A nanobody against a DUF3558 domain-containing protein

The surface covered by the nanobody was a broad face of beta strands, with the loops at its rim, on a DUF3558 domain-containing protein from Pseudonocardiaceae. It mixed nonpolar patches with charged side chains and accessible backbone groups. The structures and binding effects described here are plausible, but all were computed and none was measured.

Target sequence: MLTSAERSTAGLTSVGEPKAIGSARTCDWTEPGTFGLAISVDESKGLADLRTEKKTARQVKVGAREALKVADPKADDGTCAVLLGAGESASVQIDVSNTNFTGTEAACARADKVAGLVEPKLP

Starting nanobody: QVQLQESGGGLVQPGGSLRLSCAASGDIFGINAVGWYRQAPGHQRELVAVKIGLVMLIYTESVKGRFTISRDNARKMVYLQMNSLKPEDTAVYYCNARRFFGSPDDPGEYEYWGQGTQVTVSS

Co-folded model of the target and the binder:
Amino acid sequence: MLTSAERSTAGLTSVGEPKAIGSARTCDWTEPGTFGLAISVDESKGLADLRTEKKTARQVKVGAREALKVADPKADDGTCAVLLGAGESASVQIDVSNTNFTGTEAACARADKVAGLVEPKLP
Amino acid sequence: QVQLQESGGGLVQPGGSLRLSCAASGDIFGINAVGWYRQAPGHQRELVAVKIGLVMLIYTESVKGRFTISRDNARKMVYLQMNSLKPEDTAVYYCNARRFFGSPDDPGEYEYWGQGTQVTVSS
Repeated sequence: MLTSAERSTAGLTSVGEPKAIGSARTCDWTEPGTFGLAISVDESKGLADLRTEKKTARQVKVGAREALKVADPKADDGTCAVLLGAGESASVQIDVSNTNFTGTEAACARADKVAGLVEPKLP
Repeated sequence: QVQLQESGGGLVQPGGSLRLSCAASGDIFGINAVGWYRQAPGHQRELVAVKIGLVMLIYTESVKGRFTISRDNARKMVYLQMNSLKPEDTAVYYCNARRFFGSPDDPGEYEYWGQGTQVTVSS
């Protein structure tokens, strides 16, 4: 969960709603007319287990932590994900989707900001 | 509102393949998880495959390596490719979609189910 200050920094106006989907737990927000955000945690799969075959995935760092970023700026579809490892057997996925289905760079900027807020909370 | 309609079920021999399709109608913005569940007679409905966000994939153990979920937002489609089918895969398969937590004006409308499609794997 994000604190009230962290939610404000991420541009969120709600507390978020936790859900369970199989082995994953997700918390999600929708900002009407702007974007949607989900933070999903899977305690049974580490970053390496989330292997993506998308050519748009690349290794990045969030602070000192190894991460993956998945986005297609050429398609500019307004989506961006940042994936963080939480130890060897757990992972976190941060997804941003813009409501206008464009502006992938802005979606990635928001995903990066949220990843920076989440990363210090991970083991 | 989102409505889901499955297709592609049928009778297949063990070792065969089927591709299930799920057509969504309505406003799909905010759908952050899509998936397939199945129910055999005398059993509870069980998760088969779910895609959360851009990359997080969850499969029940018995289908890993054989089934692949995918999503095509441009066509509003969700697919389940089922390979190496076994008699124990016989079930009604249901498409499922979950919308991001959003407006309090519609708190009971965040999960959508299709009507189901029968898959029968003859021994």

Numbering runs sequentially along each chain and follows no antibody scheme. At the start, the binder's CDR1 lay against target Phe35 and the loop around Thr99, CDR2 ran across target Ile21, Gln93 and Asp95, and CDR3 reached target Asp28 and Thr30. Each trial altered the best design so far, called the reference, and was compared with it.

Trial 1 changed binder Ala33 to Ile and Phe100 to Gly, and the pair was predicted to strengthen binding. Alanine had only grazed target Ile21, whereas the larger isoleucine rested against both Ile21 and Asp28. Position 100 gave up its ring's contacts with target Asp28 and Gly36 to Ala38, and made a backbone hydrogen bond to target Thr30 as the binder shifted. Better filling or a closer backbone approach could explain the gain. Both substitutions entered the reference.

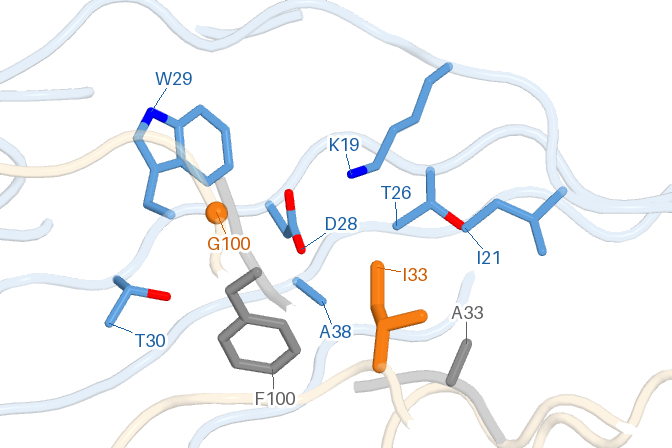
Binder Ala33 to Ile and Phe100 to Gly near target Ile21, Asp28 and Thr30, with old side chains gray, new ones orange and target residues blue. The close-ups each come from a single predicted structure, whose polar contacts are dashed; the text counts only contacts that most of the models share.

Trial 2 combined binder Leu54 to Ile, Met56 to Lys, Gly100 to Arg and Glu109 to Asp. It ranked far lower and was discarded. The variant could not be placed reliably on the target. In the reference, Leu54 lay against target Val70 and Thr79 to Ala81, Met56 against target Ser40 and Gln93, and Glu109 formed a salt bridge with target Lys19. Disturbing any of these, or crowding position 100, might have been responsible.

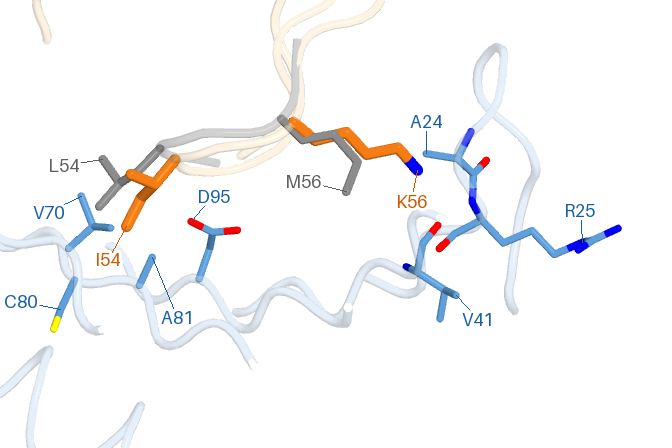
Binder Leu54 to Ile and Met56 to Lys, laid onto the reference pose, near target Ala24, Val70, Ala81 and Asp95.

In trial 3, binder Arg99 to Tyr and Gly102 to Pro left predicted binding about the same. Tyrosine leaned on target Thr30 as arginine had. Proline, which has no amide hydrogen, lost glycine's backbone hydrogen bond to target Ser14. Hydrogen bonding elsewhere showed both gain and loss, and the reference was kept.

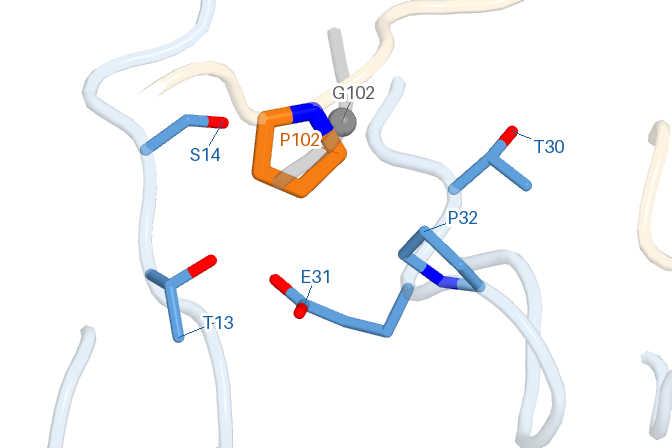
Binder Gly102 to Pro beside target Ser14, Thr30 and Pro32.

Trial 4, binder Ile28 to Phe, was computed to be favorable and was carried forward. Both side chains contacted target Phe101, but an aromatic ring may have offered the target's ring a broader matching surface. The gain belonged to this substitution alone, although backbone hydrogen bonds also rearranged in CDR2, so the effect need not have been purely local.

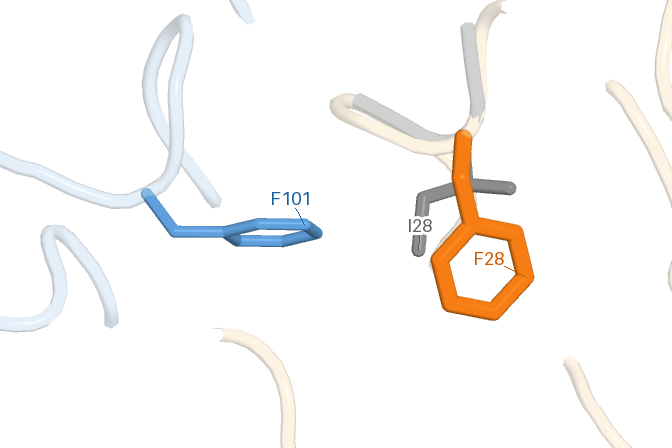
Binder Ile28 to Phe beside target Phe101.

Trial 5 changed binder Ile33 to Ala, Leu54 to Ser, Met56 to Gln and Leu57 to Gln, and came out far behind in the prediction. The binder shifted, and positions 33 and 57 had no consistent contact. Ser54 and Gln56 made side-chain hydrogen bonds to target Asp95 and Gln93, respectively, but the packing of leucine and methionine was gone. Polar groups must shed water to form such bonds, which probably repaid little of the lost nonpolar burial. None of the changes was kept.

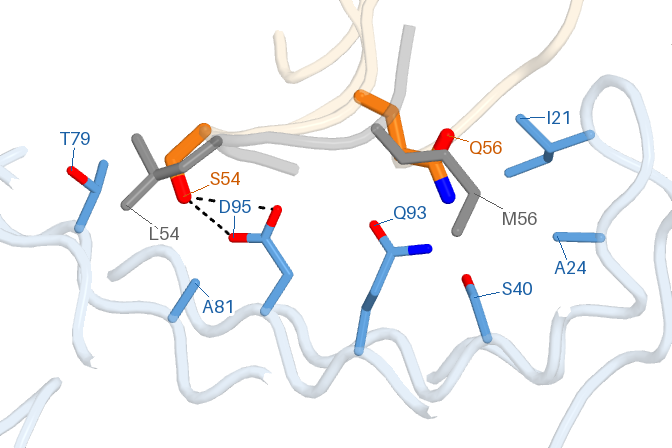
Binder Leu54 to Ser and Met56 to Gln near target Ala81, Gln93 and Asp95.

In trial 6, binder Gly100 to Asp was predicted to weaken binding greatly and was rejected. The glycine backbone had bonded to target Asp28 and Thr30, whereas the variant had no dependable bound arrangement. Aspartate may have crowded this close approach, restricted the backbone or been repelled by target Asp28.

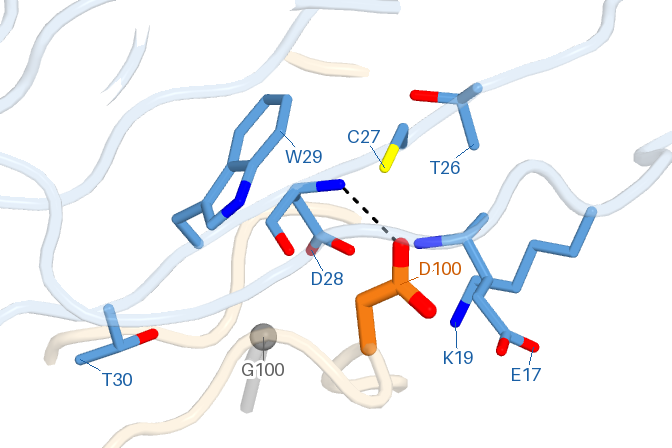
Binder Gly100 to Asp near target Lys19, Asp28 and Thr30.

Trial 7 paired binder Ile52 to Lys with Gly53 to His and was computed to be strongly unfavorable, so the reference stood. Ile52 had rested on target Ile21 and Thr26, and Gly53 had lightly touched target Asp95. No credible complex emerged, leaving a charge on the nonpolar patch and added bulk next to it as possible causes.

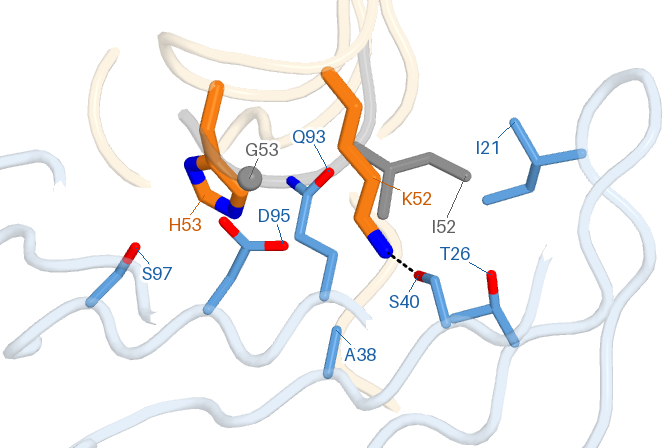
Binder Ile52 to Lys and Gly53 to His near target Ile21, Thr26 and Asp95.

Trial 8 changed binder Arg98 to Ser and Phe101 to Tyr. It came out ahead in the prediction and became the reference. Serine removed a positive charge from beside target Lys19. Tyrosine preserved the ring's contact with target Gly16 and Glu17 and the backbone pairing with target Asp28 and Thr30, while adding a hydrogen bond to Glu17. Reduced repulsion, the new bond or both may have helped.

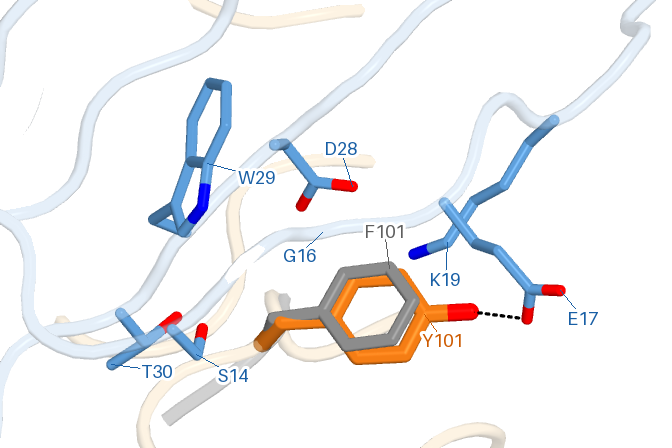
Binder Phe101 to Tyr near target Gly16, Glu17, Asp28 and Thr30.

In trial 9, binder Tyr101 to Phe and Ser103 to Arg ranked lower and were set aside. Arginine reached target Thr13, but removing the tyrosine hydroxyl cost the hydrogen bond to target Glu17. Binder Asn32 also traded its bonds to target Asp28 and Trp29 for bonding to Ser97. These losses may have outweighed the gains, though neither substitution could be blamed alone.

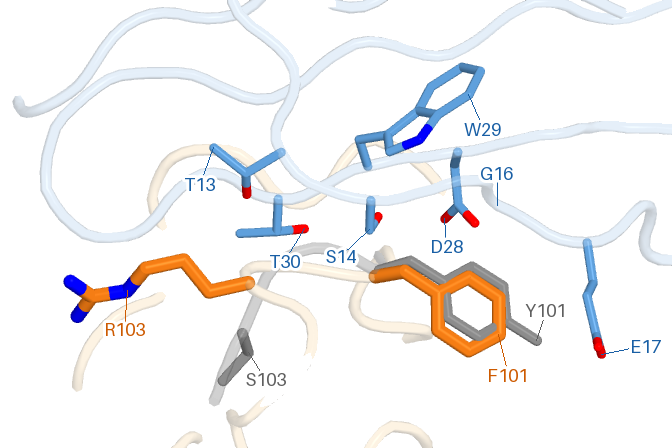
Binder Tyr101 to Phe and Ser103 to Arg near target Thr13, Gly16 and Glu17.

Trial 10, binder Gly53 to Tyr, was predicted to weaken binding severely and was dropped. Glycine had only skimmed target Asp95, yet with tyrosine the binding position became uncertain. Together with trial 7, this suggested that position 53 lacked room for a ring or needed a backbone shape that glycine readily adopts.

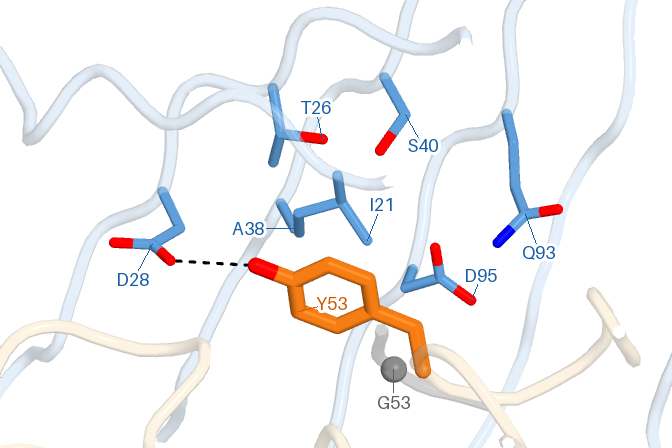
Binder Gly53 to Tyr near target Ala38, Ser40, Gln93 and Asp95.

Trial 11 introduced binder Val50 to Leu and Gly102 to Ser, which ranked far lower and were not retained. Val50 had contacted target Ile21, while Gly102 had brushed target Thr13, Ser14 and Thr30 to Pro32. With no trustworthy placement of the variant, the contacts could not explain the loss.

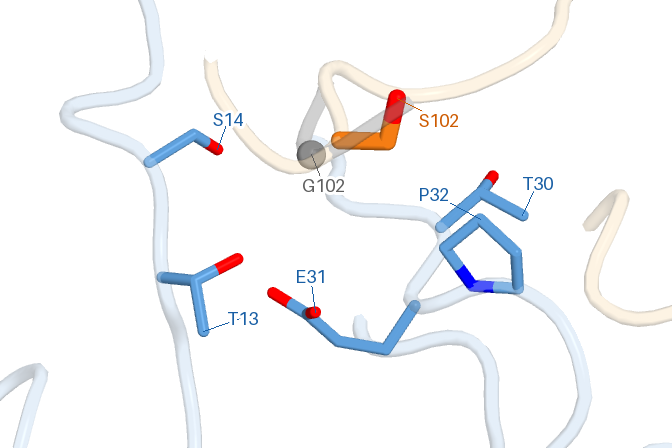
Binder Gly102 to Ser beside target Thr13, Ser14 and Pro32.

In trial 12, binder Ile33 to Val and Leu57 to Phe were computed to be unfavorable, leaving the reference unchanged. Valine, one carbon smaller, scarcely reached target Ile21, and binder Asn32 lost its hydrogen bond to target Asp28. Phe57 gained a backbone hydrogen bond to target Lys45. Looser packing at position 33 was a reasonable explanation, consistent with trials 1 and 5.

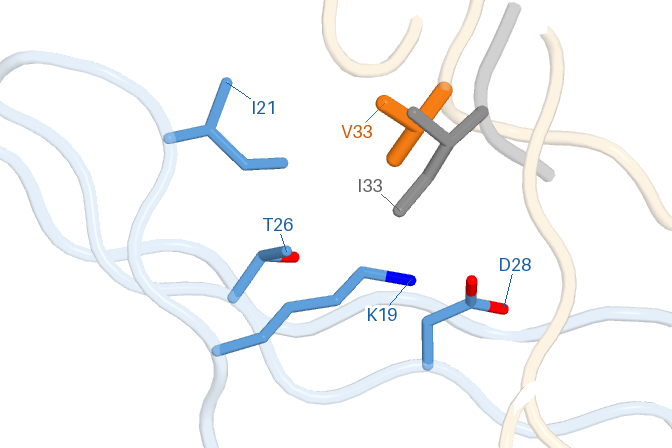
Binder Ile33 to Val near target Ile21, Thr26 and Asp28.

Trial 13 combined binder Leu57 to Thr, Ser98 to Lys, Gly102 to Ser and Ser103 to Arg. The variant ranked higher, and all four substitutions were carried forward. Thr57 made a backbone hydrogen bond to target Lys45. Ser102 bonded through backbone to target Ser14 and settled against Pro32, while Arg103 lay on target Thr13. Lys98 restored a positive charge but only grazed target Lys19 and Asp28. The added contacts at the rim may have supplied the gain. Ser102 and Arg103 had each appeared in a lower-ranked pair, a reminder that a combination's outcome does not judge its separate members.

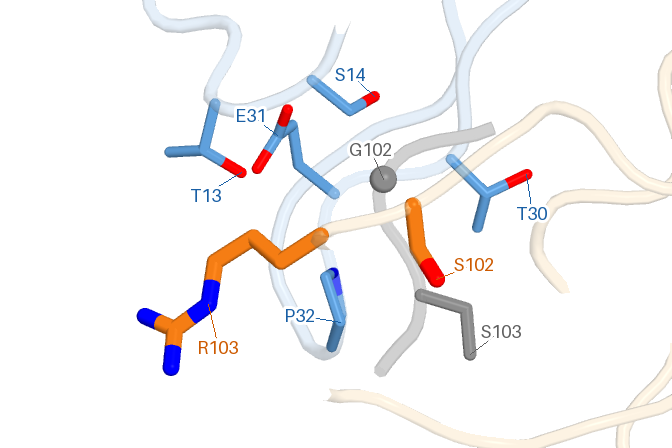
Binder Gly102 to Ser and Ser103 to Arg near target Thr13, Ser14 and Pro32.

Trial 14, binder Tyr101 to Asn with Asp106 to Leu, came out about level in the prediction and was not adopted. Asparagine gave up the ring's packing and the backbone pairing with target Thr30, but kept the pairing with Asp28 and bonded to target Ser14 and Val15. Leu106 made no lasting contact. Polar bonds apparently could stand in for the ring at this site.

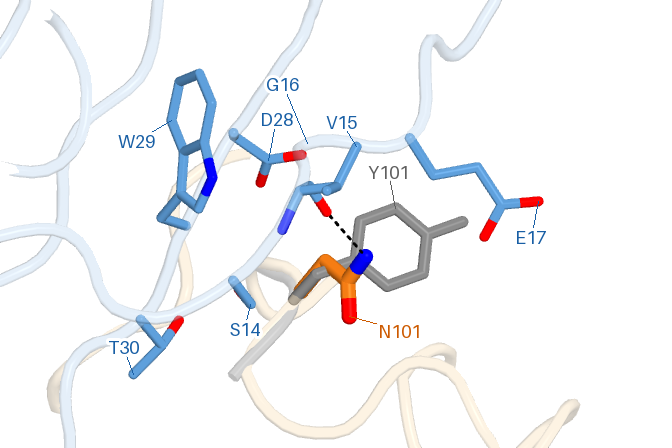
Binder Tyr101 to Asn near target Ser14, Val15, Glu17 and Asp28.

In trial 15, binder Ile33 to Leu was predicted to weaken binding, so isoleucine stayed. Leucine still touched target Ile21 and Thr26 and even reached Lys19. However, binder Asn32 lost its hydrogen bonds to target Asp28 and Trp29, and binder Ile52 lost contact with target Ile21. Because the two side chains are isomers, the cost probably came from a different branching pattern unsettling the neighbors.

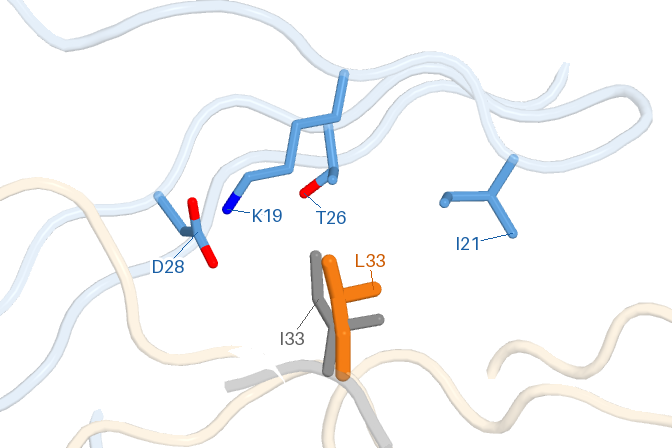
Binder Ile33 to Leu near target Lys19, Ile21 and Thr26.

Trial 16 changed binder Met56 to Thr and Arg99 to Ser, a pair computed to be highly unfavorable and not kept. Threonine hydrogen-bonded to target Gln93 but lost methionine's packing across target Ser40, Asp42, Val92 and Gln93. Serine replaced packing on target Thr30 with a hydrogen bond and lost the backbone bond to target Lys19. Binder Tyr101 also ceased to pair with target Thr30. As in trial 5, new polar bonds seemed a poor exchange for buried surface.

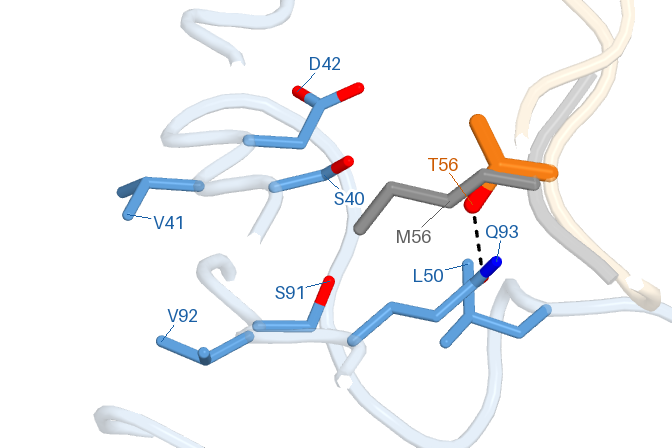
Binder Met56 to Thr near target Ser40, Asp42, Val92 and Gln93.

Trial 17 combined binder Ile33 to Pro, Val50 to Phe, Gly100 to Ser and Arg103 to Glu. It came out behind in the prediction and was discarded. Pro33 and Phe50 both contacted target Ile21, and Ser100 hydrogen-bonded to target Thr30, but Glu103 did not hold the contact with target Thr13. In CDR1, binder Ile31 gained contacts, while binder Phe28 left target Phe101 and binder Phe29 left target Thr34 and Phe35. That loss of aromatic packing may have mattered, but it could not be traced to one substitution.

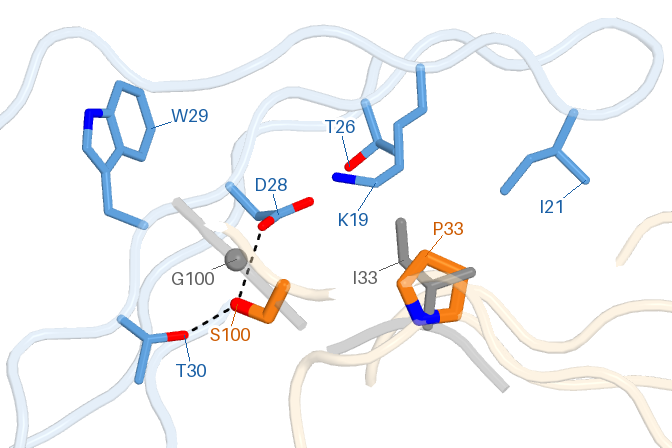
Binder Gly100 to Ser and Ile33 to Pro near target Ile21, Asp28 and Thr30.

The best design overall was the reference from trial 13, which ranked far higher than the start and had a confidently predicted interface. Its net substitutions were Ile28 to Phe, Ala33 to Ile, Leu57 to Thr, Arg98 to Lys, Phe100 to Gly, Phe101 to Tyr, Gly102 to Ser and Ser103 to Arg.

Final nanobody: QVQLQESGGGLVQPGGSLRLSCAASGDFFGINIVGWYRQAPGHQRELVAVKIGLVMTIYTESVKGRFTISRDNARKMVYLQMNSLKPEDTAVYYCNAKRGYSRPDDPGEYEYWGQGTQVTVSS

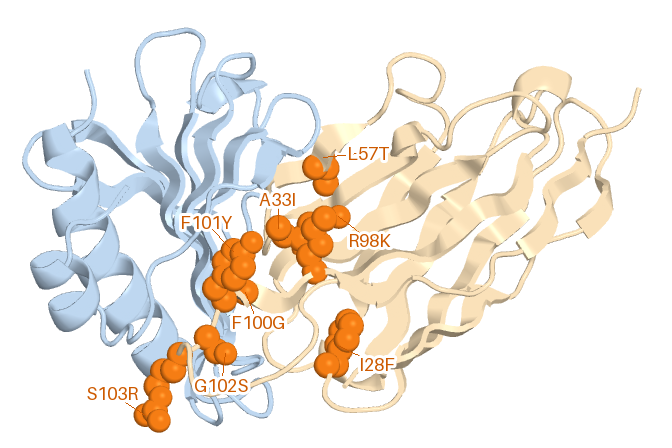
The whole final complex, with the target pale blue, the binder pale orange and side chains that differ from the start shown as orange spheres.

Against this target, the predictions favored closely fitted nonpolar side chains supported by backbone hydrogen bonds. In CDR1, this meant binder Phe28 against target Phe101, binder Phe29 near target Phe35, and binder Asn32 bonded to target Asp28 and Trp29. Isoleucine was preferred at binder position 33, where it joined binder Val50 and Ile52 around target Ile21. In CDR2, nonpolar Leu54, Val55 and Met56 covered the strands around target Val70, Ala81 and Gln93. In CDR3, Gly100 and Tyr101 held target Asp28 and Thr30 through backbone bonds, although a variant with Asn101 did about as well, and Ser102 and Arg103 extended the contact to target Thr13 and Ser14.

The predictions argued most directly against tyrosine at binder position 53, aspartate at 100 and leucine at 33. Less directly, since the evidence came from combined substitutions, they disfavored shrinking position 33 or placing polar or charged side chains at 52, 54 and 56. They favored keeping glycine at 53 and 100, and keeping established packing even where a replacement offered a new hydrogen bond.